Researcher: The target is a Paenibacillus protein containing a resolvase/invertase-type recombinase catalytic domain, and the sequence here may be just one domain. The site spans several helices and nearby loops, and the binder is an 81-residue minibinder.

Target sequence: MIMGIRIKASGDFIDLLALNMVGGQVTEGKHPRFAFRSDIQRNRYNEIRKRLKGGESLESIARSDTKA

Starting binder: SFSVRIIEEGGRYILLIEYEEEDGSEEVKEYEFKSFSSVRLFLKANAKGMRRSGYSKEEILAEMKENYPEFADEVEEIVNQ

Predicted structure:
């Protein structure tokens, strides 16, 4: 059985931006959750979120993510 | 609900993120890209992030074209590269 990973949702801009960049989802319901297909996706979300909160620009992060 | 889009306004490109709280209140957050090149970088990073997360090419095209209809040609280029 494959299980998705759910964490507490956030309305913070940086968190939402990081979620979008990795393709994460927001669940429906009264208490929405951030949902990921894998630990890889969730770990990348946390990395991007920390870099943005640390002052790194969106363009810098996007450039590093597009490297082959 | 949660939505992301990019609008073009007077030669500027603006990312809009909208998040609706459970009580119906909503916030819209804005980020202005430096240029169209920055928009393309963002779209490439978004598509690659979805591929790494296990989305199919078809799923990525459908979702990104829905979110960024004004950039559908760029999305198709990026996803089909």
């Amino acid at each position: 059985m494959i299980m998705g990973i759910r964490i507490k949702a956030s309305g913070d801009f940086i968190d939402l931006l990081a979620l979008n960049m990795v393709g994460g989802q927001v669940t429906e319901g009264k208490h929405p959750r951030f949902a990921f297909r894998s630990d890889i996706q969730r770990n990348r979300y946390n990395e991007i979120r920390k870099r943005l909160k640390g002052g790194e620009s969106l363009e810098s992060i996007a450039r590093s993510d597009t490297k082959a | 609900s949660f939505s992301v889009r990019i609008i073009e306004e007077g030669g500027r490109y603006i990312l809009l993120i909208e998040y609706e709280e459970e009580d119906g209140s909503e916030e819209v957050k804005e980020y202005e890209f430096k240029s169209f090149s920055s928009v393309r970088l963002f779209l490439k990073a978004n598509a690659k992030g979805m591929r790494r997360s296990g989305y199919s090419k078809e799923e990525i095209l459908a979702e990104m074209k829905e979110n960024y209809p004004e950039f559908a040609d760029e999305v198709e280029e990026i996803v089909n590269q």

Modeller: The binder's strands cover target Phe13, Leu16 and Leu17, its first helix lies against target Leu58, Ala62 and Arg63, and the following loop meets target Arg37. All structures and binding effects here are computed predictions, not laboratory measurements. Each design is compared with the parent, the best so far, and its edits carry forward only if it improves on that parent.

Researcher: What do S53M in the first helix and E59V in the second do?

Modeller: Predicted binding is reduced. Binder Ser53 hydrogen-bonds to target Gln41 and the Val22 backbone in the parent, while binder Glu59 pairs with target Arg37. Both edits remove polar groups, but the new complex is too uncertain to interpret.

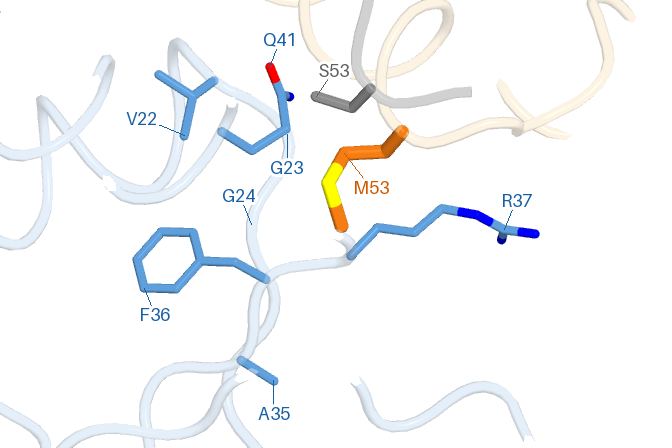
S53M near target Val22 and Gln41, with the old side chain gray, the new one orange and target residues blue. Throughout, dashed lines are the polar contacts of just the one model drawn; only those that persist from model to model count as bonds in the text.

Researcher: And N46R with S53A, both in the first helix?

Modeller: This design is expected to be a stronger binder and becomes the parent. Binder Arg46 keeps the hydrogen bond to the target's Asn20 backbone and also reaches its Gly23. Binder Ala53 gives up serine's hydrogen bonds but stays against target Gln41, and its backbone bonds to target Ser38. Either edit could be responsible.

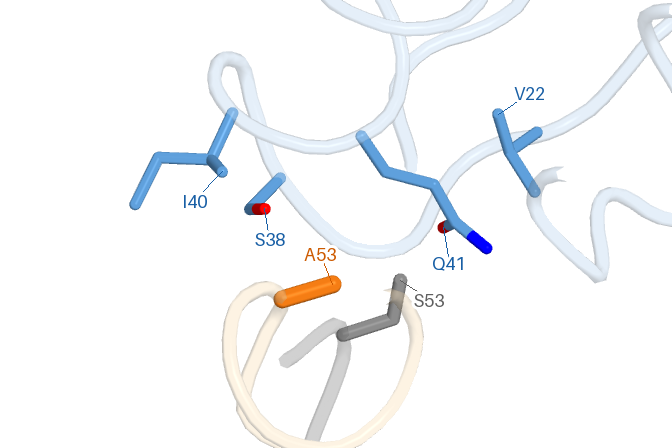
S53A beside target Ser38 and Gln41.

Researcher: What about E21D and Y31R, in the second and third strands?

Modeller: Predicted binding is essentially unchanged. Binder Arg31 still meets target Phe13, but loses tyrosine's contacts with target Leu58 and Glu59. Binder Phe33 settles onto that leucine, perhaps compensating. Binder position 21 has little contact either way.

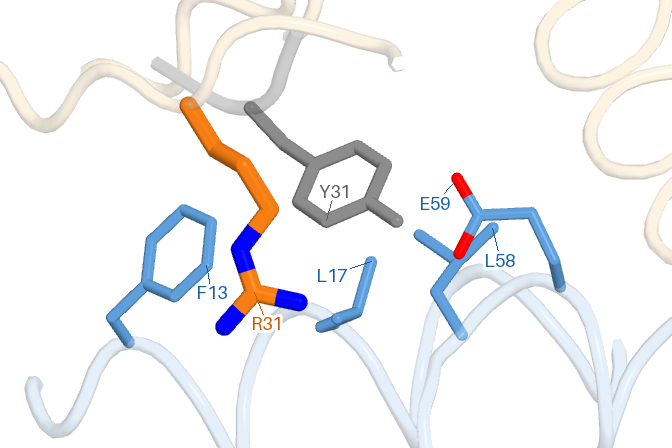
Y31R near target Phe13, Leu58 and Glu59.

Researcher: How do Y19H, L41Y, R52F and Y68F fare together?

Modeller: They leave predicted binding about level. In the binder's second strand, His19 keeps target Gly11 and Leu16 but loses Ser10. In the binder's first helix, Tyr41 adds contact with target Ala62 and Thr66, while Phe52 forfeits a hydrogen bond to the target's Asp65 backbone. Binder loop position 68 loses a marginal contact. Gains and losses may cancel.

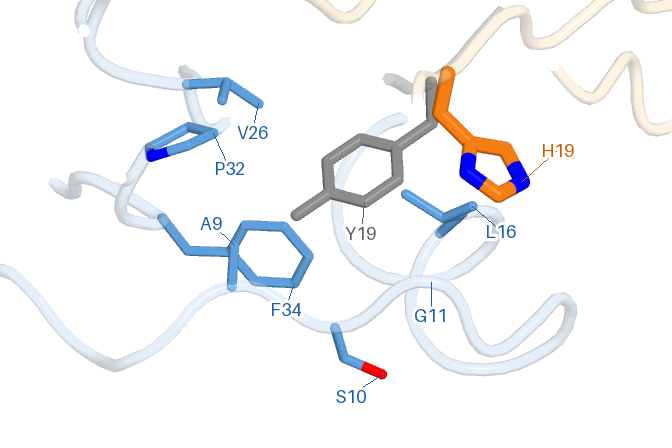
Y19H near target Ser10, Gly11 and Leu16.

Researcher: What of F2L, near the amino terminus, with I17R in the second strand?

Modeller: There is no appreciable change in predicted binding. Binder Leu2 trades target Leu16 for Pro32. Binder Arg17 keeps target Leu16, adds Phe13 and bonds to the Gly11 backbone, so arginine's long hydrocarbon stem may stand in for isoleucine.

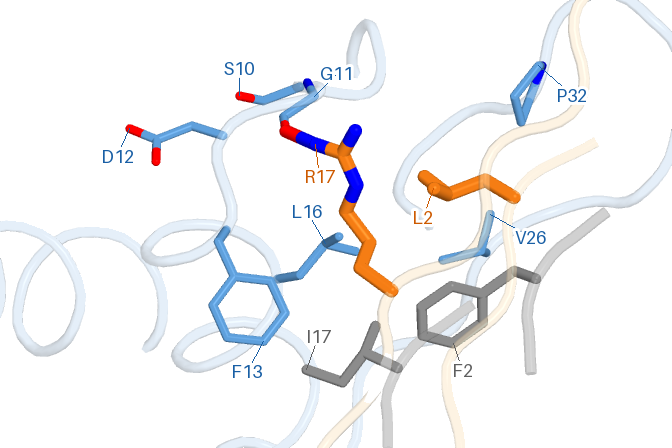
I17R and F2L among target Gly11, Phe13, Leu16 and Pro32.

Researcher: Suppose the edits are Y31L, F33Y, Y55E and E63N.

Modeller: Predicted binding is greatly reduced. Binder Leu31 loses target Leu58 and Glu59, and the neighbouring loop's Tyr33 only grazes that leucine. Binder Asn63, in the second helix, drops a hydrogen bond to target Gln25. Binder Glu55 still meets target Arg37, but without an aromatic ring. No single loss can be blamed.

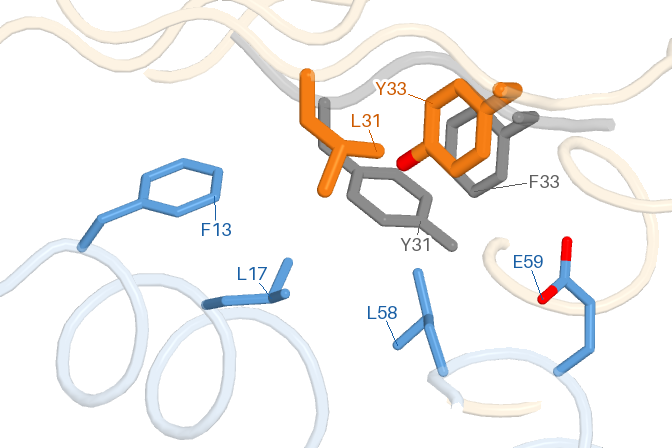
Y31L and F33Y near target Phe13, Leu58 and Glu59.

Researcher: And L15M in the second strand, with E22T in the loop after it?

Modeller: Predicted binding is improved, making this the parent. Binder Met15 rests against target Leu17, which leucine only brushes, and binder Ile17 regains target Phe13 and Leu17. Binder Thr22 stays peripheral. Fuller hydrophobic packing may outweigh the contacts lost with target Glu59.

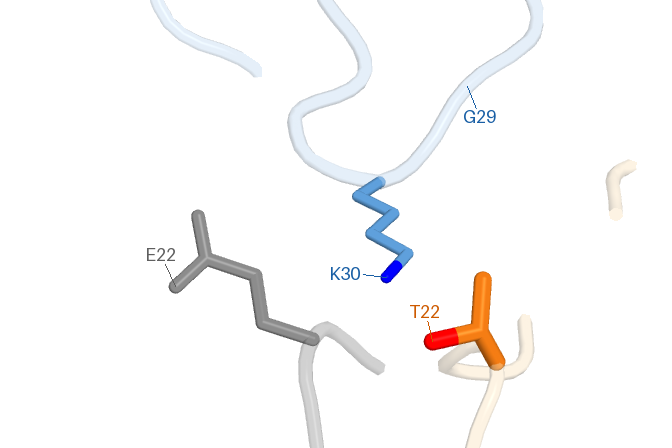
E22T near target Gly29 and Lys30, with the old binder laid onto the new pose.

Researcher: What happens with V28A and Y55F?

Modeller: The design is expected to bind about as well as the parent. Binder position 28, in the third strand, makes no lasting contact. In the binder's loop, Phe55 still lies against target Arg37 and adds Gln41, suggesting that the tyrosine hydroxyl is dispensable.

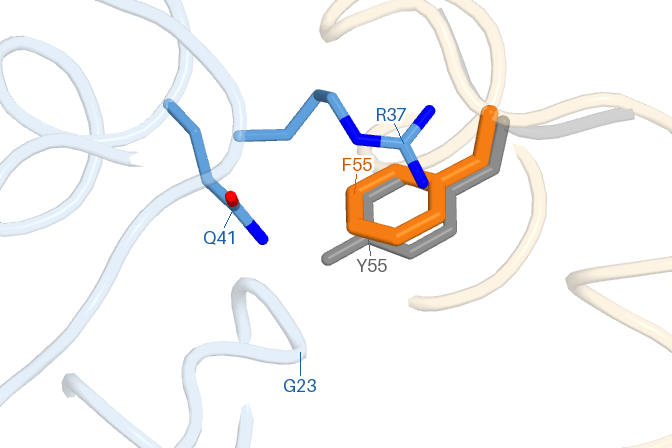
Y55F beside target Arg37 and Gln41.

Researcher: How about L41Y and A53H in the first helix?

Modeller: That is expected to be a much weaker binder. Although binder Tyr41 gains a hydrogen bond to target Arg63, binder His53 loses the backbone bond to target Ser38. Since L41Y is tolerated in an earlier combination, crowding at position 53 is the likelier cause.

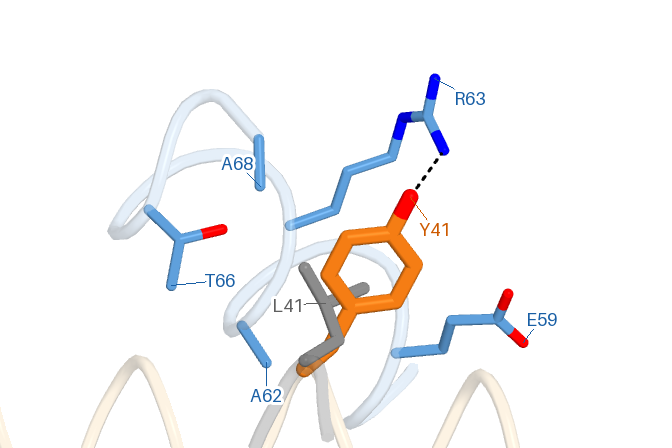
L41Y near target Glu59, Ala62 and Arg63.

Researcher: And L41F with Y68L?

Modeller: Predicted binding is reduced. Binder Phe41 keeps target Arg63 but loses Ala62 and Thr66, while binder Leu68 lacks tyrosine's light contact with target Asn20. This pair alone cannot show which matters.

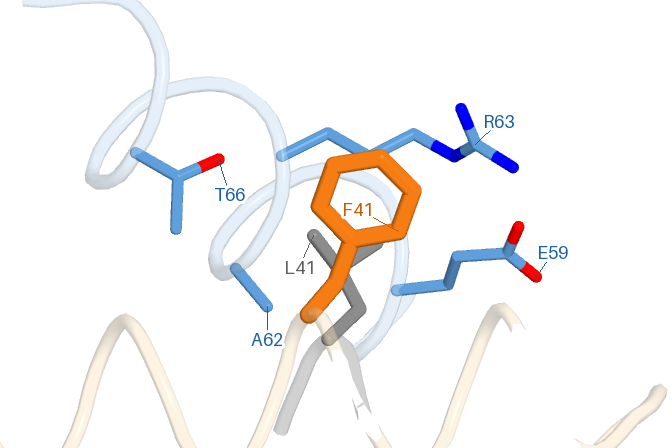
L41F beside target Ala62, Arg63 and Thr66.

Researcher: What comes of E21A, E26M and K29G in the strands, plus A62S in the second helix?

Modeller: They improve predicted binding, and all carry forward. The contacts do not explain why. Binder Gly29 gives up lysine's packing against target Phe13 and Leu16, binder Ala21 only skims target Gly11, and the other two positions stay off the interface.

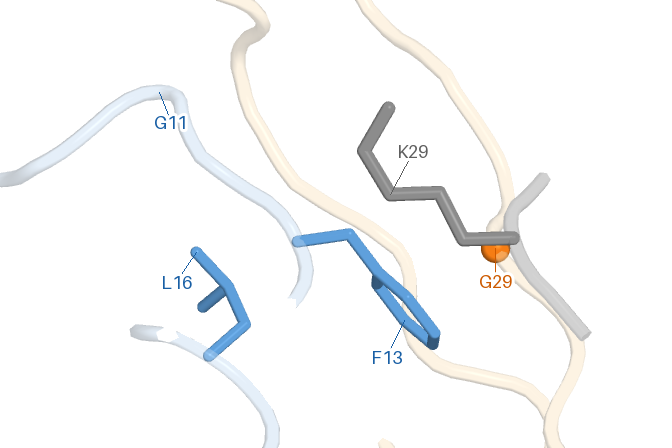
K29G near target Phe13 and Leu16.

Researcher: What about G29Y with R46Q?

Modeller: Predicted binding holds about steady. Binder Tyr29 adds packing against target Asp12, Phe13 and Leu16 and bonds to the Gly11 backbone. Binder Gln46 keeps the bond to the target's Asn20 backbone and adds one to its side chain, but loses target Gly23. Extra contacts need not bring a predicted gain.

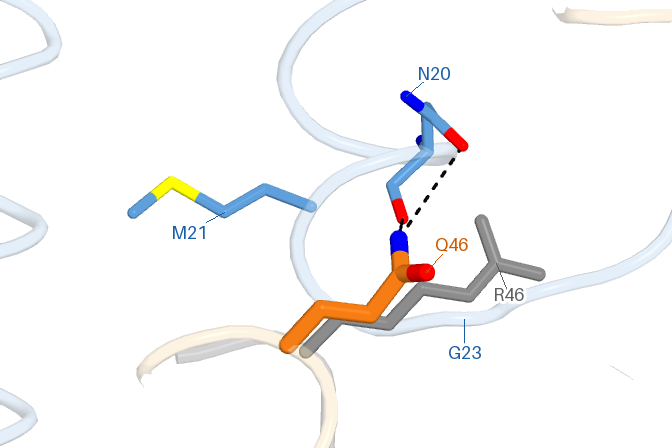
R46Q beside target Asn20, Met21 and Gly23.

Researcher: And K48W, Y55E, E59N and Y68N?

Modeller: Predicted binding is sharply reduced. Binder Glu55 forms a salt bridge with target Arg37, but the ring at 55 and the salt bridge from binder Glu59 are gone. In the binder's first helix, Trp48 gains packing around target Thr66, while binder Asn68 has no lasting contact. Both designs containing Y55E fare badly, hinting that this arginine prefers an aromatic neighbour, though neither isolates the edit.

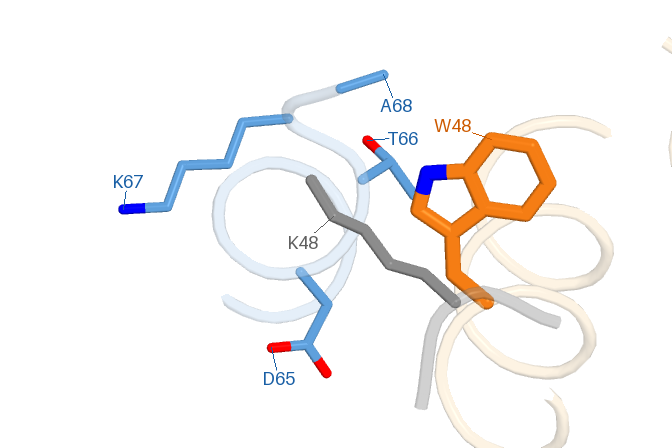
K48W near target Asp65, Thr66 and Ala68.

Researcher: What does I17R do alongside M50D in the first helix?

Modeller: A much weaker binder is expected. Binder Arg17 loses target Leu17 but bonds to the Leu16 backbone. Binder Asp50 hardly reaches target Gly23, where methionine nestles, and binder Ala53 loses its bond to target Ser38. With I17R tolerated earlier, suspicion falls on placing a short, charged side chain at 50.

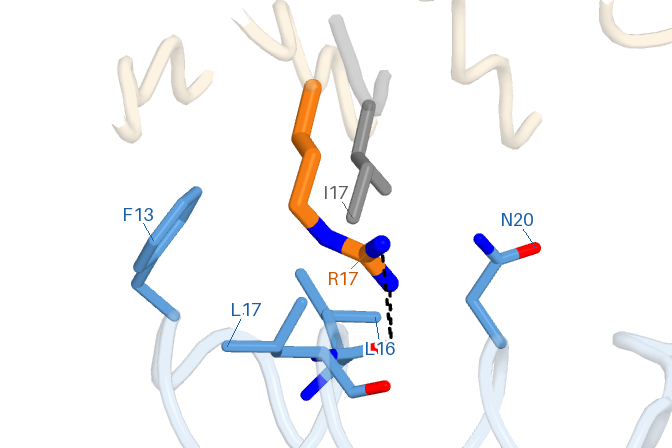
I17R among target Phe13, Leu16 and Leu17.

Researcher: What about I6L in the first strand and I60T in the second helix?

Modeller: Predicted binding is improved, and this design becomes the parent. Neither position makes lasting contact with the target, before or after. Elsewhere, binder Arg46 settles against target Met21 and binder Glu63 bonds to target Gln25. A small adjustment within the binder's fold is possible, but the contacts offer no direct explanation.

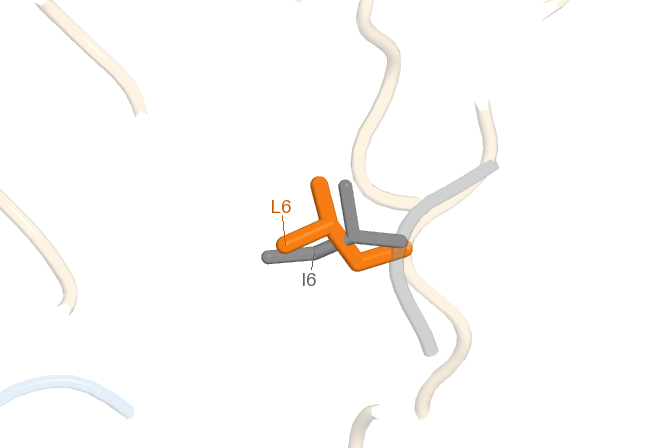
I6L, with no target residue near enough to be drawn.

Researcher: How do M15S, Y19I, K44S and R46S turn out?

Modeller: They greatly reduce predicted binding. Binder Ser15 leaves the interface, and binder Ile19 keeps target Leu16 but loses Gly11 and Phe13. Binder Ser46 no longer bonds to the target's Asn20 backbone, while nearby position 44 stays marginal. Shortening so many side chains probably thins the interface.

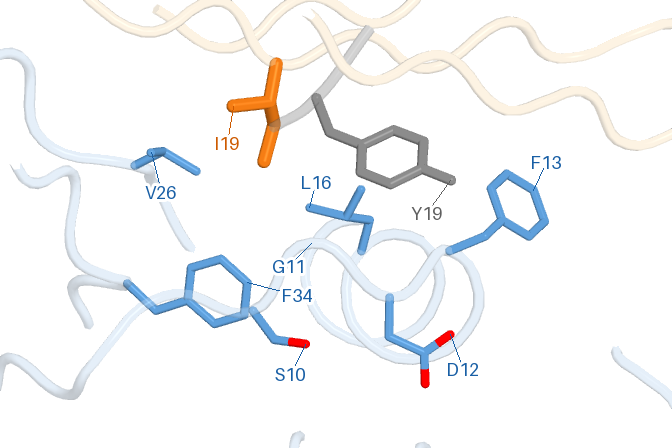
Y19I near target Gly11, Phe13 and Leu16.

Researcher: And F42V with M50F, both in the first helix?

Modeller: This design is expected to be a far weaker binder. Binder Val42 keeps target Leu58 but no longer spans across to Met21. Binder Phe50 still meets target Gly23, yet binder Arg46 loses that glycine and binder Ala53 loses its bond to target Ser38. A gap at 42, a stiff ring at 50 or both could be responsible.

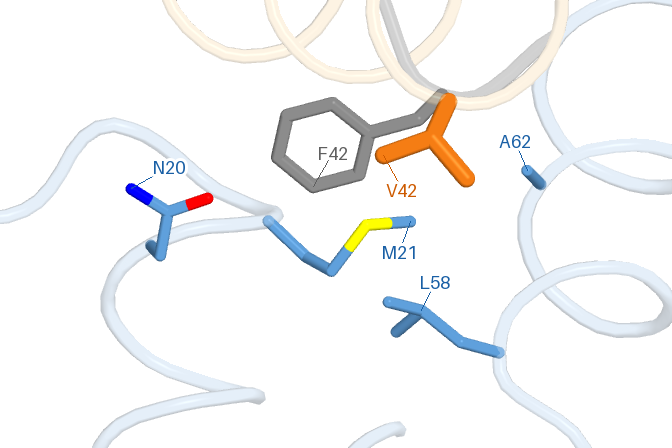
F42V near target Met21 and Leu58.

Researcher: What happens with F2I, F33K, F42L and A45S?

Modeller: Predicted binding is heavily reduced, and the binder shifts on the target. Binder Ile2 swaps target Leu16 for Leu19, binder Lys33 leaves target Leu58, and binder Leu42, like valine, misses target Met21. In the first helix, binder Ser45 gains a hydrogen bond to target Asp65, which apparently cannot make up for removing three aromatic rings from hydrophobic surfaces.

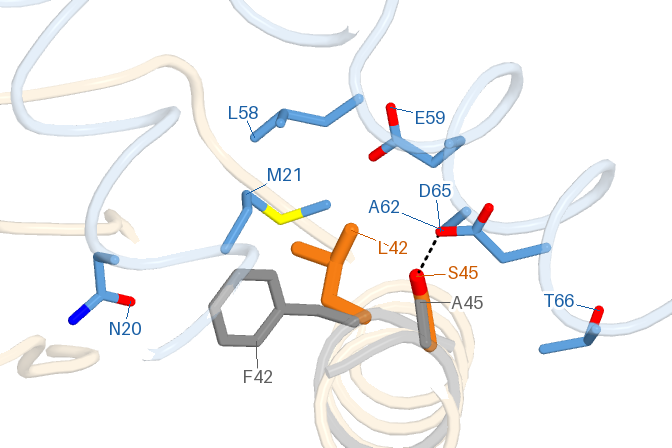
F42L and A45S near target Met21, Leu58, Ala62 and Asp65.

Researcher: How about E20Q in the second strand, with L41F?

Modeller: Predicted binding is about unchanged, so the parent stays. Binder Gln20 skims the same target loop residues as glutamate, and binder Phe41 lies against target Arg63 as leucine does. That points toward Y68L in the earlier pairing, although leucine at 41 has more contacts to lose in that earlier parent.

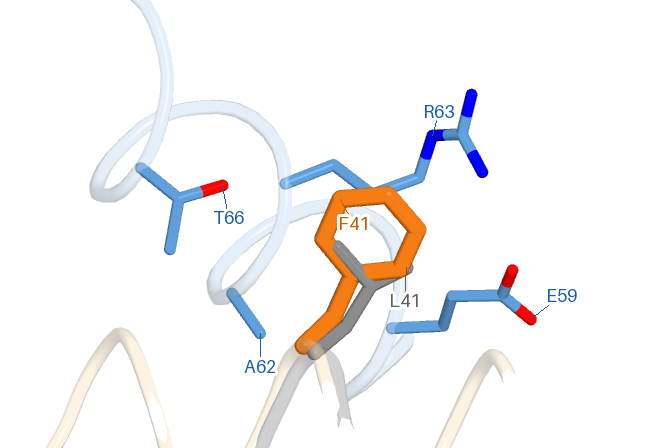
L41F near target Glu59, Ala62, Arg63 and Thr66.

Researcher: Which design is best overall?

Modeller: The one carrying I6L, L15M, E21A, E22T, E26M, K29G, N46R, S53A, I60T and A62S. It is expected to be a much stronger binder than the starting design, and its interface is predicted with confidence.

Final binder: SFSVRLIEEGGRYIMLIEYEATDGSMEVGEYEFKSFSSVRLFLKARAKGMRRAGYSKEETLSEMKENYPEFADEVEEIVNQ

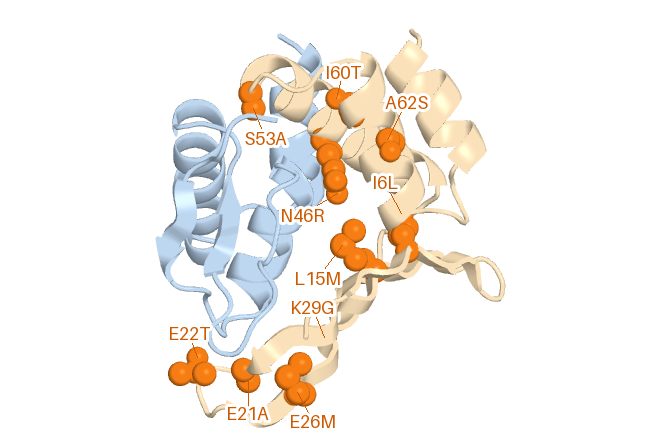
The whole final complex, with the target pale blue, the binder pale orange and side chains that differ from the start as orange spheres.

Researcher: What does this target want from a binder?

Modeller: The predictions favor broad hydrophobic coverage, though every edit comes with others, so single-position preferences are inferences. Binder Phe2, Ile17, Tyr19 and Tyr31 cover the patch around target Phe13, Leu16 and Leu17. Binder Phe42 bridges target Met21 and Leu58, with binder Phe33 alongside.

They also favor a side chain at binder position 46 that can hydrogen-bond to the target's Asn20 backbone, such as arginine or glutamine, along with methionine at 50 and a small residue at 53. Target Arg37 seems best served by an aromatic ring at binder position 55 and an acid at 59. Binder positions 29 and 41 appear more permissive. The predictions argue against shrinking 42, serine at 46, aspartate or phenylalanine at 50, bulk at 53 and glutamate at 55.